# A minibinder against a Sphingomonas HEAT repeat protein

A tryptophan on a target helix, one turn from a glutamate, is the landmark of this site, offering a broad aromatic face beside a negative charge. The target is a HEAT repeat domain-containing protein from Sphingomonas, possibly a single domain of it, and the binder is a helical minibinder of 78 residues.

Target sequence: MMMARQKSIGASDLMAELQSDPEWVEQERQRREKHKASVDRLQQEMAPEKGPLMADLAEAGFHIESVWDFVNTSDSYPEAIPVLLKHLPLMTHPVLRQGIGRALAVAEAQGLAGPALLAELRREHDAETRWVFANTLTIVADRKDAEQLRAMLDDPRYEDVRERLHQALKNVS

Starting binder: MELSDETILKIAIALLEEYDERILRKIGFPLENTEELRELYEKARRGELSEGDRKKIKSNLSLRKAFRRAYEIYFEKF

In silico complex, binder last:
Amino acid sequence: MMMARQKSIGASDLMAELQSDPEWVEQERQRREKHKASVDRLQQEMAPEKGPLMADLAEAGFHIESVWDFVNTSDSYPEAIPVLLKHLPLMTHPVLRQGIGRALAVAEAQGLAGPALLAELRREHDAETRWVFANTLTIVADRKDAEQLRAMLDDPRYEDVRERLHQALKNVS
Amino acid sequence: MELSDETILKIAIALLEEYDERILRKIGFPLENTEELRELYEKARRGELSEGDRKKIKSNLSLRKAFRRAYEIYFEKF
Repeated sequence: MMMARQKSIGASDLMAELQSDPEWVEQERQRREKHKASVDRLQQEMAPEKGPLMADLAEAGFHIESVWDFVNTSDSYPEAIPVLLKHLPLMTHPVLRQGIGRALAVAEAQGLAGPALLAELRREHDAETRWVFANTLTIVADRKDAEQLRAMLDDPRYEDVRERLHQALKNVS
Repeated sequence: MELSDETILKIAIALLEEYDERILRKIGFPLENTEELRELYEKARRGELSEGDRKKIKSNLSLRKAFRRAYEIYFEKF
């Protein structure tokens, strides 16, 4: 019935192909060294804000090591959404703001997260974090967010995220 | 570091076929373009990428950044 698709390269075959390129291998090794060297500093910087978030998540039944564990799961976590929304405006560290923003990009947050993300986007100055919030809005905005989305599309303050906001408006229209 | 157009398309298709859509959305993978990506990948497999095709791939900077982040999640633990 359905047309059979020719199988694509698997993950292990792709990894072997990338690792056959000595320039890629050396650049990837250097990237990993830099990342490893900064991990302890980043965790210390995040600790004052991460602790209360993890505690509230544990009370809601989620025993995870970082909000990025939500990013890397296919599981649904509807009971975490209110906790994430409570903590989003309280975060100042960009890694935590981006992690929460990405974790909210799920269907169970649709109709719930739009107003908070719009408010946080309005005051956010970091370009990567602004993109994360605008991207999440493409998933979670609903019709009640359309007027603010249209207003943002007309405002030059949001030029850097205009394509994502336009997609969000298209999705709710 | 600069990955070839063919390698970027292979990464994109591997992610689409092996990662759950929920994860892909959270990392910012451009799911609005999946039919176009599959068409480009099949052209690449046949050695038939045109210069116009390569311009589409190069002009999508957001796609290249999403591939790097998706690669890190798929092949690394953090």

All structures and outcomes here are computed predictions, untested by experiment. Each trial edits the working design, meaning the best binder so far, and is compared with it.

## Helices 1 and 2 and the target's loops

Trial 1. Swapped into the working design, I11N/D20H leaves predicted binding about the same and is not kept. On binder helix 1, N11 rests against target L14 as the isoleucine does. In the following loop, H20 takes over the aspartate's contact with target S74. Neither contact seems to demand a particular chemistry.

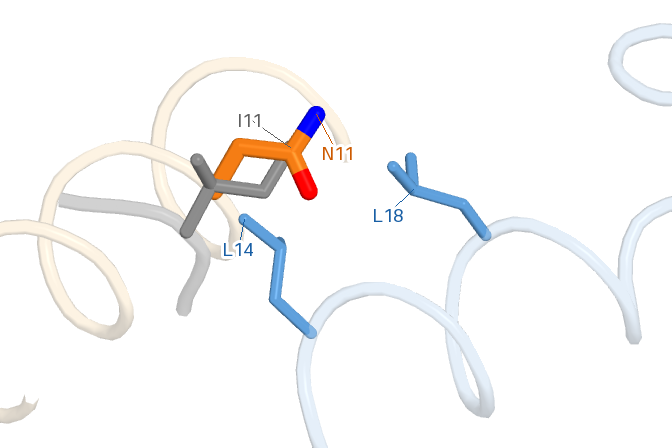
I11N beside target L14 and L18, with the old side chain gray, the new one orange and target residues blue. Here and below, any dashes link polar atoms that lie close in one sampled model; the discussion ignores those that don't recur across predictions.

Trial 2. In this binder, R22M/G28A sharply reduces predicted binding and is dropped. Before the edit, R22 on helix 2 hydrogen-bonds to the backbone of target S74 and D75 and forms a salt bridge with E108, while binder loop residue G28 grazes target R102, W131 and N135. The variant cannot be placed reliably. Methionine's inability to make those polar bonds is a plausible cause, though G28A may contribute.

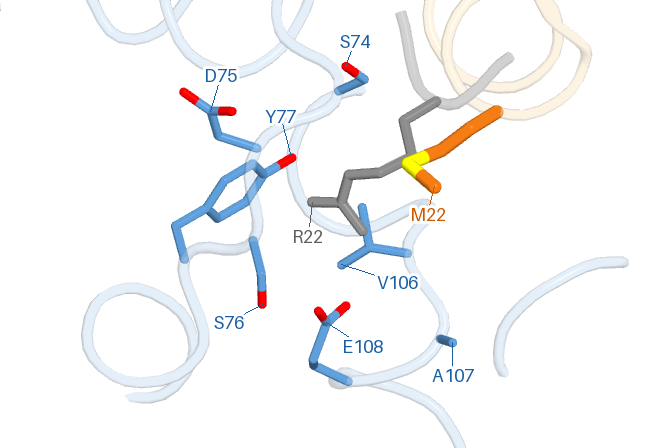
R22M with target S74, D75, V106 and E108.

Trial 3. The edit I13E is predicted to outperform the working design and is kept. The helix 1 isoleucine only brushes target S8, whereas glutamate lies against it and forms a salt bridge with target R5. An acid probably suits this basic, polar loop better than a hydrocarbon does.

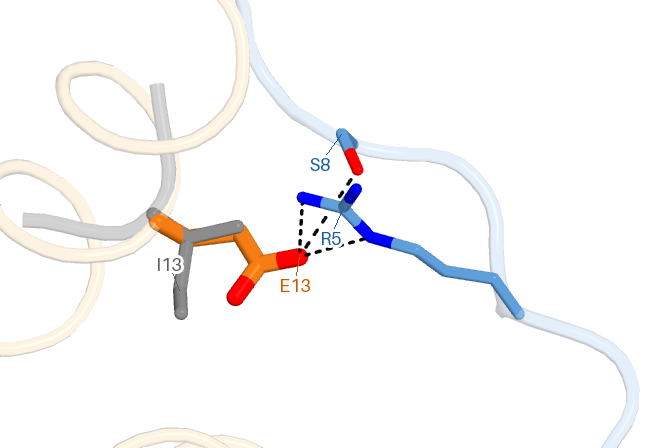
I13E with target R5 and S8.

## Helix 5 and the surface around target W131

Trial 4. The K65Y/R69A variant is predicted to bind better and is carried forward. On helix 5, Y65 gives up the lysine's salt bridge to target E128 and sits against both E128 and W131. Binder R69 touches target W68 and hydrogen-bonds to N72, while A69 meets target R102 in a shifted pose. Aromatic packing and removal of a positive charge near R102 could both help, but their effects are not separated.

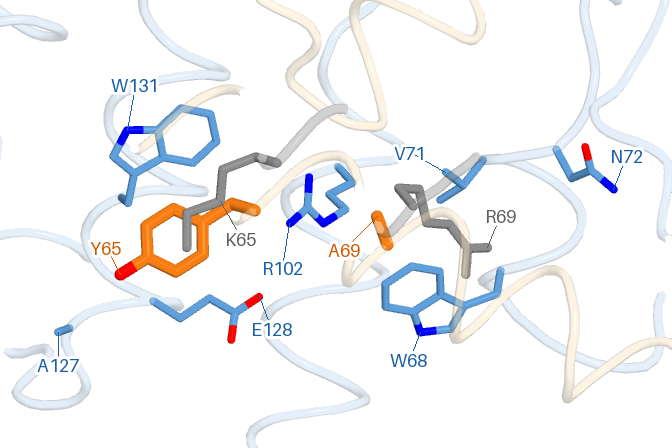
K65Y/R69A with target W68, N72, R102, E128 and W131.

Trial 5. Modelling suggests that I11V/E32N/S62D leaves affinity much lower, so it is discarded. The pose moves, binder position 11 loses its contact with target L18, and loop position 32 loses a salt bridge to target R164. On helix 5, D62 adds a hydrogen bond to the serine's contact with target W131 but comes close to target E163. Both repulsion and lost contacts may matter.

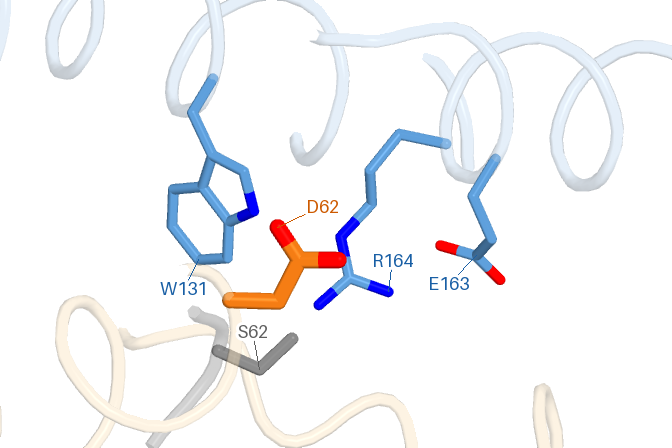
S62D with target W131, E163 and R164.

## Helix 2 and the pocket at target Y77

Trial 6. E18W/K26V is likely to be very detrimental to binding and is not kept. K26 on binder helix 2 hydrogen-bonds to target Y77 and the backbone of F70 and T73, lying along V71, R102, A105 and V106. The short, nonpolar valine retains only packing with V71 and R102. In the binder loop, W18 removes an acid from near target D13 and touches target K7 and I9, apparently without compensating.

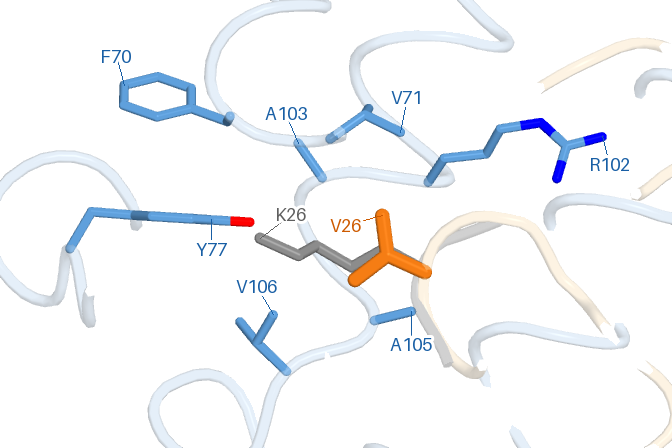
K26V with target F70, V71, Y77, R102, A105 and V106.

Trial 7. Introduced into the working design, R22L/K26E/K77N severely impairs predicted binding and is dropped. No dependable pose emerges. Leucine cannot reproduce the hydrogen bond from binder R22 to the backbone of target S74, and glutamate at 26 would offer a negative charge to backbone oxygens that suit lysine. Binder K77, in the tail, has no stable contact to lose.

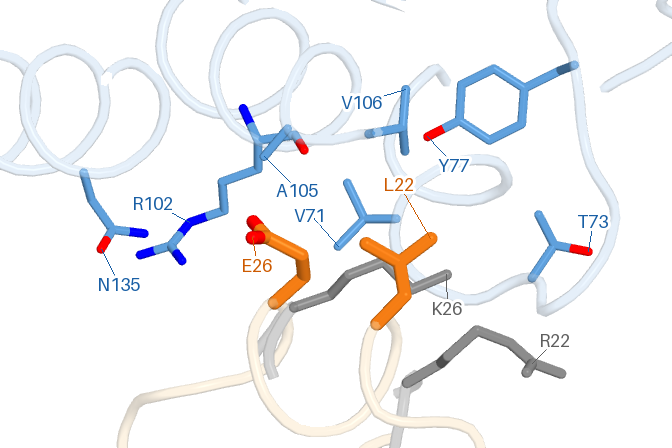
R22L/K26E with target V71, T73, Y77, R102 and V106.

## Helices 1 and 5 and the target's N-terminal region

Trial 8. In this binder, S62M/F75N greatly reduces predicted binding and is set aside. On helix 5, M62 keeps the contact with target W131 and reaches R164. N75 trades the phenylalanine's packing against target E28 and R32 for a hydrogen bond to R32. Binder Y19 and I23 also lose touch with target S8. Added bulk at 62 or lost packing could be responsible.

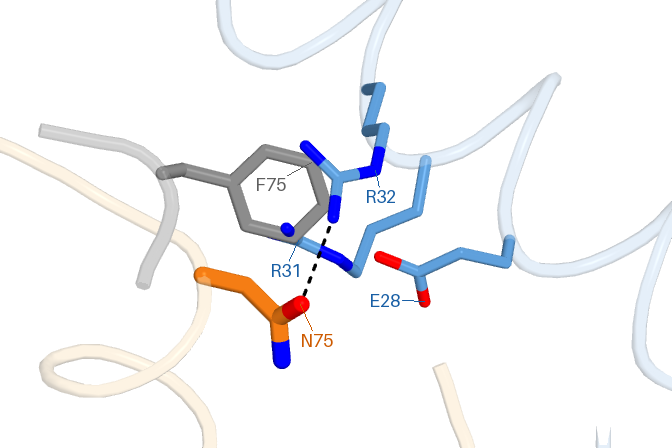
F75N with target E28, R31 and R32, the old binder overlaid on the new pose.

Trial 9. The pair A14L/E17G is predicted to outperform the working design and replaces it. A14 on binder helix 1 touches target E17, but L14 has no lasting target contact, and binder loop position 17 has none before or after. Local contacts do not explain the gain. The effect may be indirect: the pose shifts, binder K26 adds a hydrogen bond to the backbone of target V71, and binder R45 meets target S8.

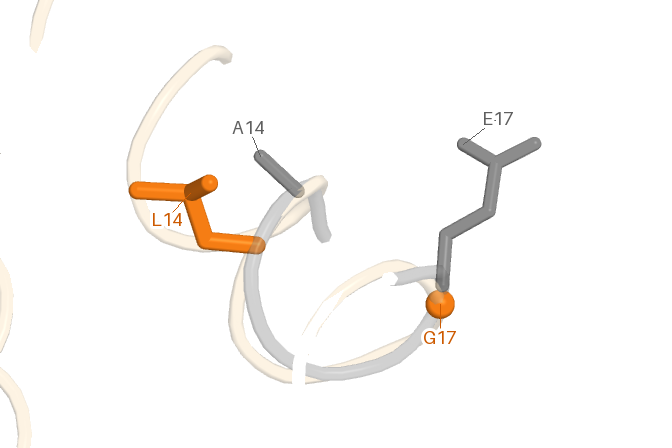
A14L/E17G, the old binder overlaid on the new pose, with no target residue near enough to draw.

Trial 10. The E2Y/L9I/A69G variant is expected to bind far worse and is dropped. Near the binder's N-terminus, Y2 replaces a glancing contact with target R31 by a hydrogen bond to E28 and packing with H35. However, the pose moves, helix 1 position 9 loses target A11 and L14, and G69 scarcely reaches target R102. Binder R45 also leaves target S8 and I9. Glycine may additionally loosen helix 5.

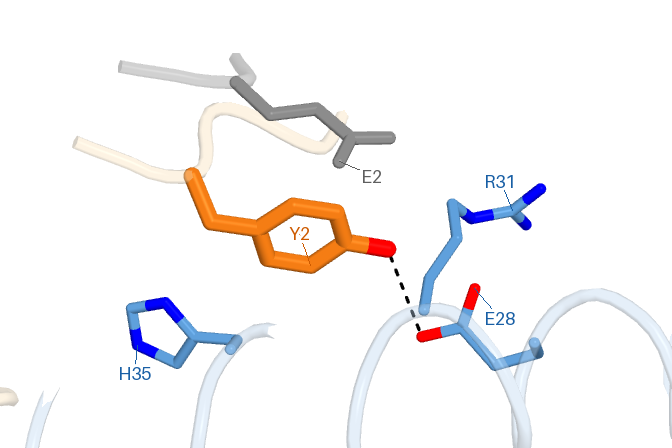
E2Y with target E28, R31 and H35, the old binder overlaid on the new pose.

## Helices 2 and 5 across the central face

Trial 11. Modelling suggests that R25K/R68E/F75M leaves affinity about where it is, and the working design stays. On helix 2, K25 preserves the arginine's backbone hydrogen bond to target N135 and its packing with I139. On helix 5, E68 turns a salt bridge with target E128 into a meeting of like charges, while M75 firms up a faint contact with target H35. These effects may be small or may cancel.

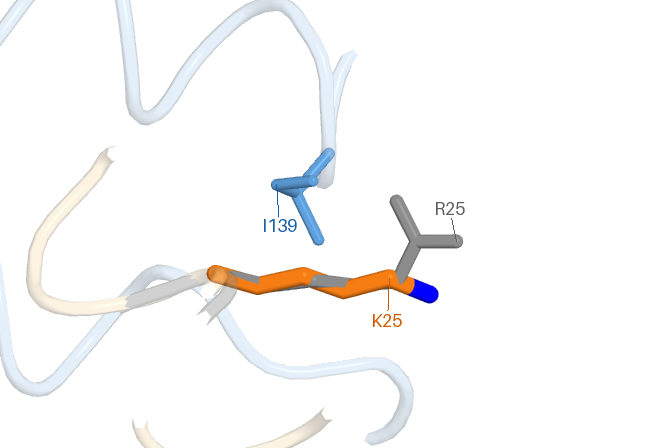
R25K with target I139.

Trial 12. R22H/K26M/R68Y is likely to harm binding greatly and is discarded. The variant finds no reliable placement. The edits remove the binder arginines that pair with target E108 and E128, along with the amine of K26. Methionine approximates lysine's shape, which hints that filling the pocket is not enough, although the other edits cloud that reading.

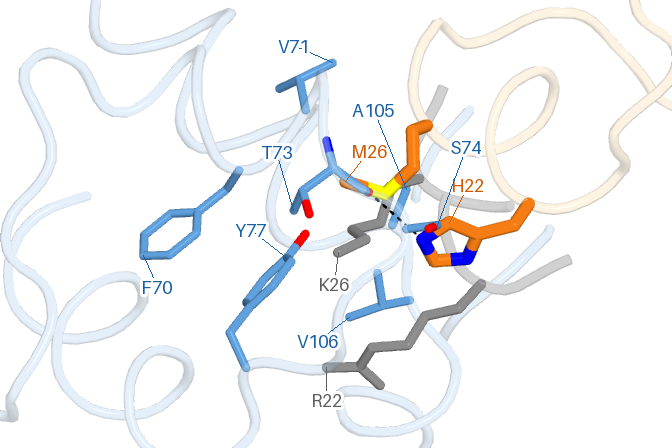
R22H/K26M with target F70, V71, T73, S74, Y77 and V106.

Trial 13. Swapped into the working design, L61K/S62A/E72R boosts predicted binding, and all three helix 5 edits are kept. Where leucine only skims the surface, K61 lies against target W131 and hydrogen-bonds to the backbone of D160. A62 touches W131 as serine does. Binder R72 retains the contact with target W68 and removes an acid from near E128. Added positive charge plausibly suits this acidic area.

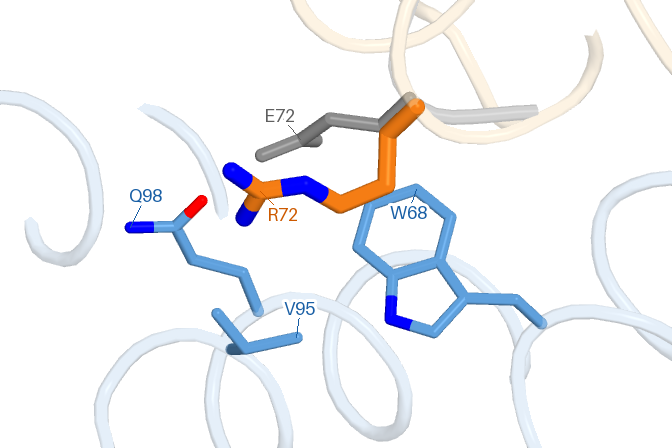
E72R with target W68, V95 and Q98.

Trial 14. In this binder, G47Q/R68E makes little difference to predicted binding and is not adopted. Loop position 47 stays marginal, brushing target A4 and R5 as glycine and K7, I9, L14 and E17 as glutamine. Binder E68 again faces target E128 with a like charge. With no obvious compensation here, the original salt bridge appears dispensable.

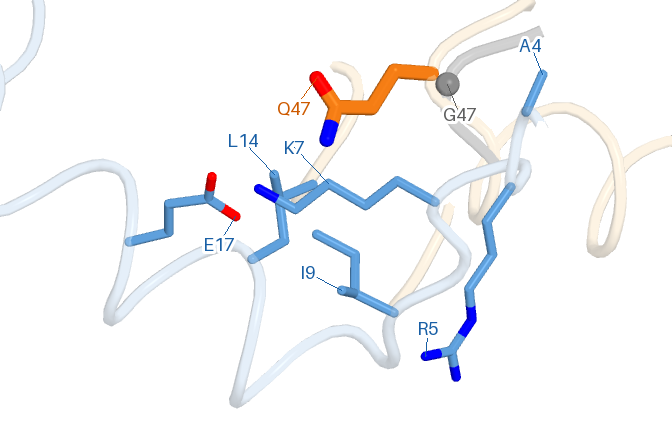
G47Q with target A4, R5, K7, I9, L14 and E17.

Trial 15. The pair R25W/Y65Q is predicted to underperform the working design and is dropped. Binder W25 still touches target I139 but loses the backbone hydrogen bond to N135. Binder Q65 stays against target W131 and adds hydrogen bonds to R102 and E128. The extra bonds may not make up for the aromatic ring, or the cost may lie at position 25.

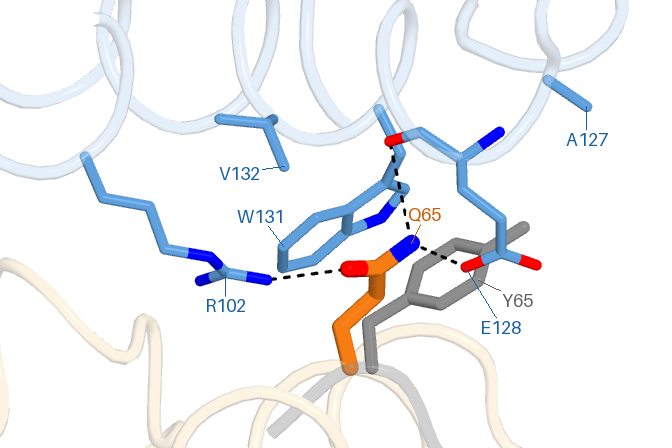
Y65Q with target R102, E128 and W131.

Trial 16. The I23L/K26L/R72Y variant is expected to bind much worse and is not kept. In a shifted pose, helix 2 position 23 loses target N72 and T73. L26 forfeits the lysine's hydrogen bonds, leaving it with packing against target A105 and a new backbone bond to N135. Binder Y72 touches target V95 as well as W68, which probably cannot offset the disruption along helix 2.

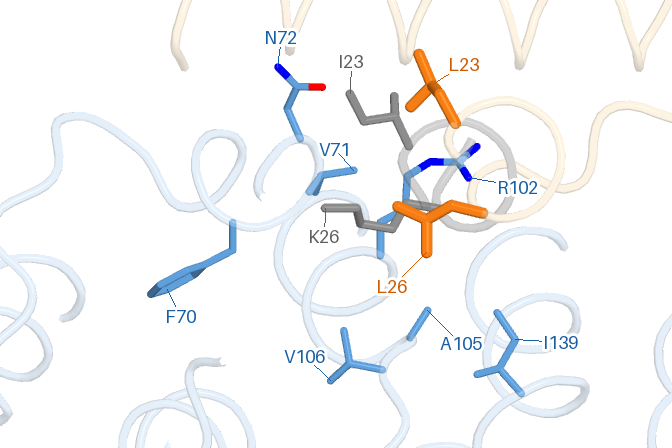
I23L/K26L with target F70, V71, N72, R102 and A105.

Trial 17. R68I is likely to be detrimental to binding, and the arginine stays. Isoleucine touches target E128 without a salt bridge, and binder R72 pairs with that glutamate instead. Since both variants carrying R68E hold level, loss of the bridge is an unconvincing explanation. A branched hydrophobic residue may suit this polar helical position less well than a long charged one.

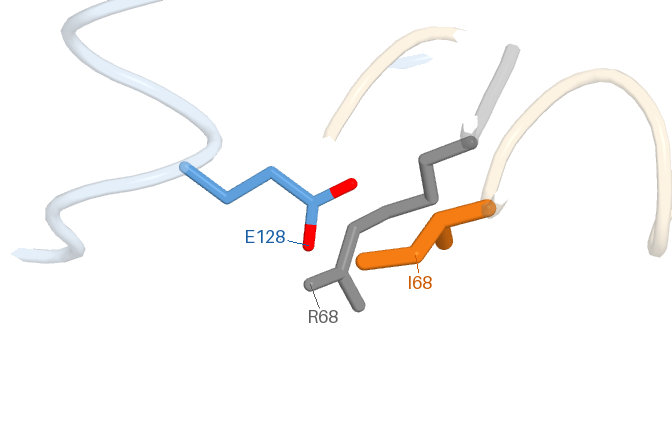
R68I with target E128.

## The whole interface

The best design comes from trial 13 and carries I13E/A14L/E17G/L61K/S62A/K65Y/R69A/E72R. It is predicted to bind far better than the starting binder, with a confidently modelled interface.

Final binder: MELSDETILKIAELLLGEYDERILRKIGFPLENTEELRELYEKARRGELSEGDRKKIKSNKALRYAFRAAYRIYFEKF

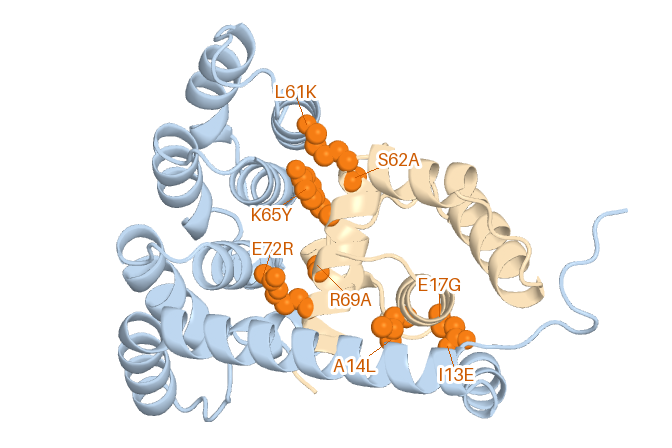
The final complex, with the target pale blue, the binder pale orange and side chains that differ from the start as orange spheres.

The predictions favor two basic anchors on binder helix 2. K26 reaches target Y77 and the backbone of F70, V71 and T73, while R22 engages target S74, D75 and E108. Every variant replacing either fares far worse, though none changes one alone. Beside them, binder I23 supplies packing, and either arginine or lysine appears to serve at 25.

On helix 5, they favor a combination of lysine at 61, a small residue at 62 and tyrosine at 65 around target W131, with alanine at 69 against target R102 and arginine at 72 against target W68. Position 68 appears to accept a long side chain of either charge. On helix 1, glutamate is favored over isoleucine at 13, although in the final pose it bonds to the backbone of target A11 and no longer pairs with R5.

The predictions argue against nonpolar or acidic replacements for the helix 2 anchors and against isoleucine at 68. More tentatively, because other edits accompany them, they also disfavor an acidic or bulky residue at 62 and glycine at 69.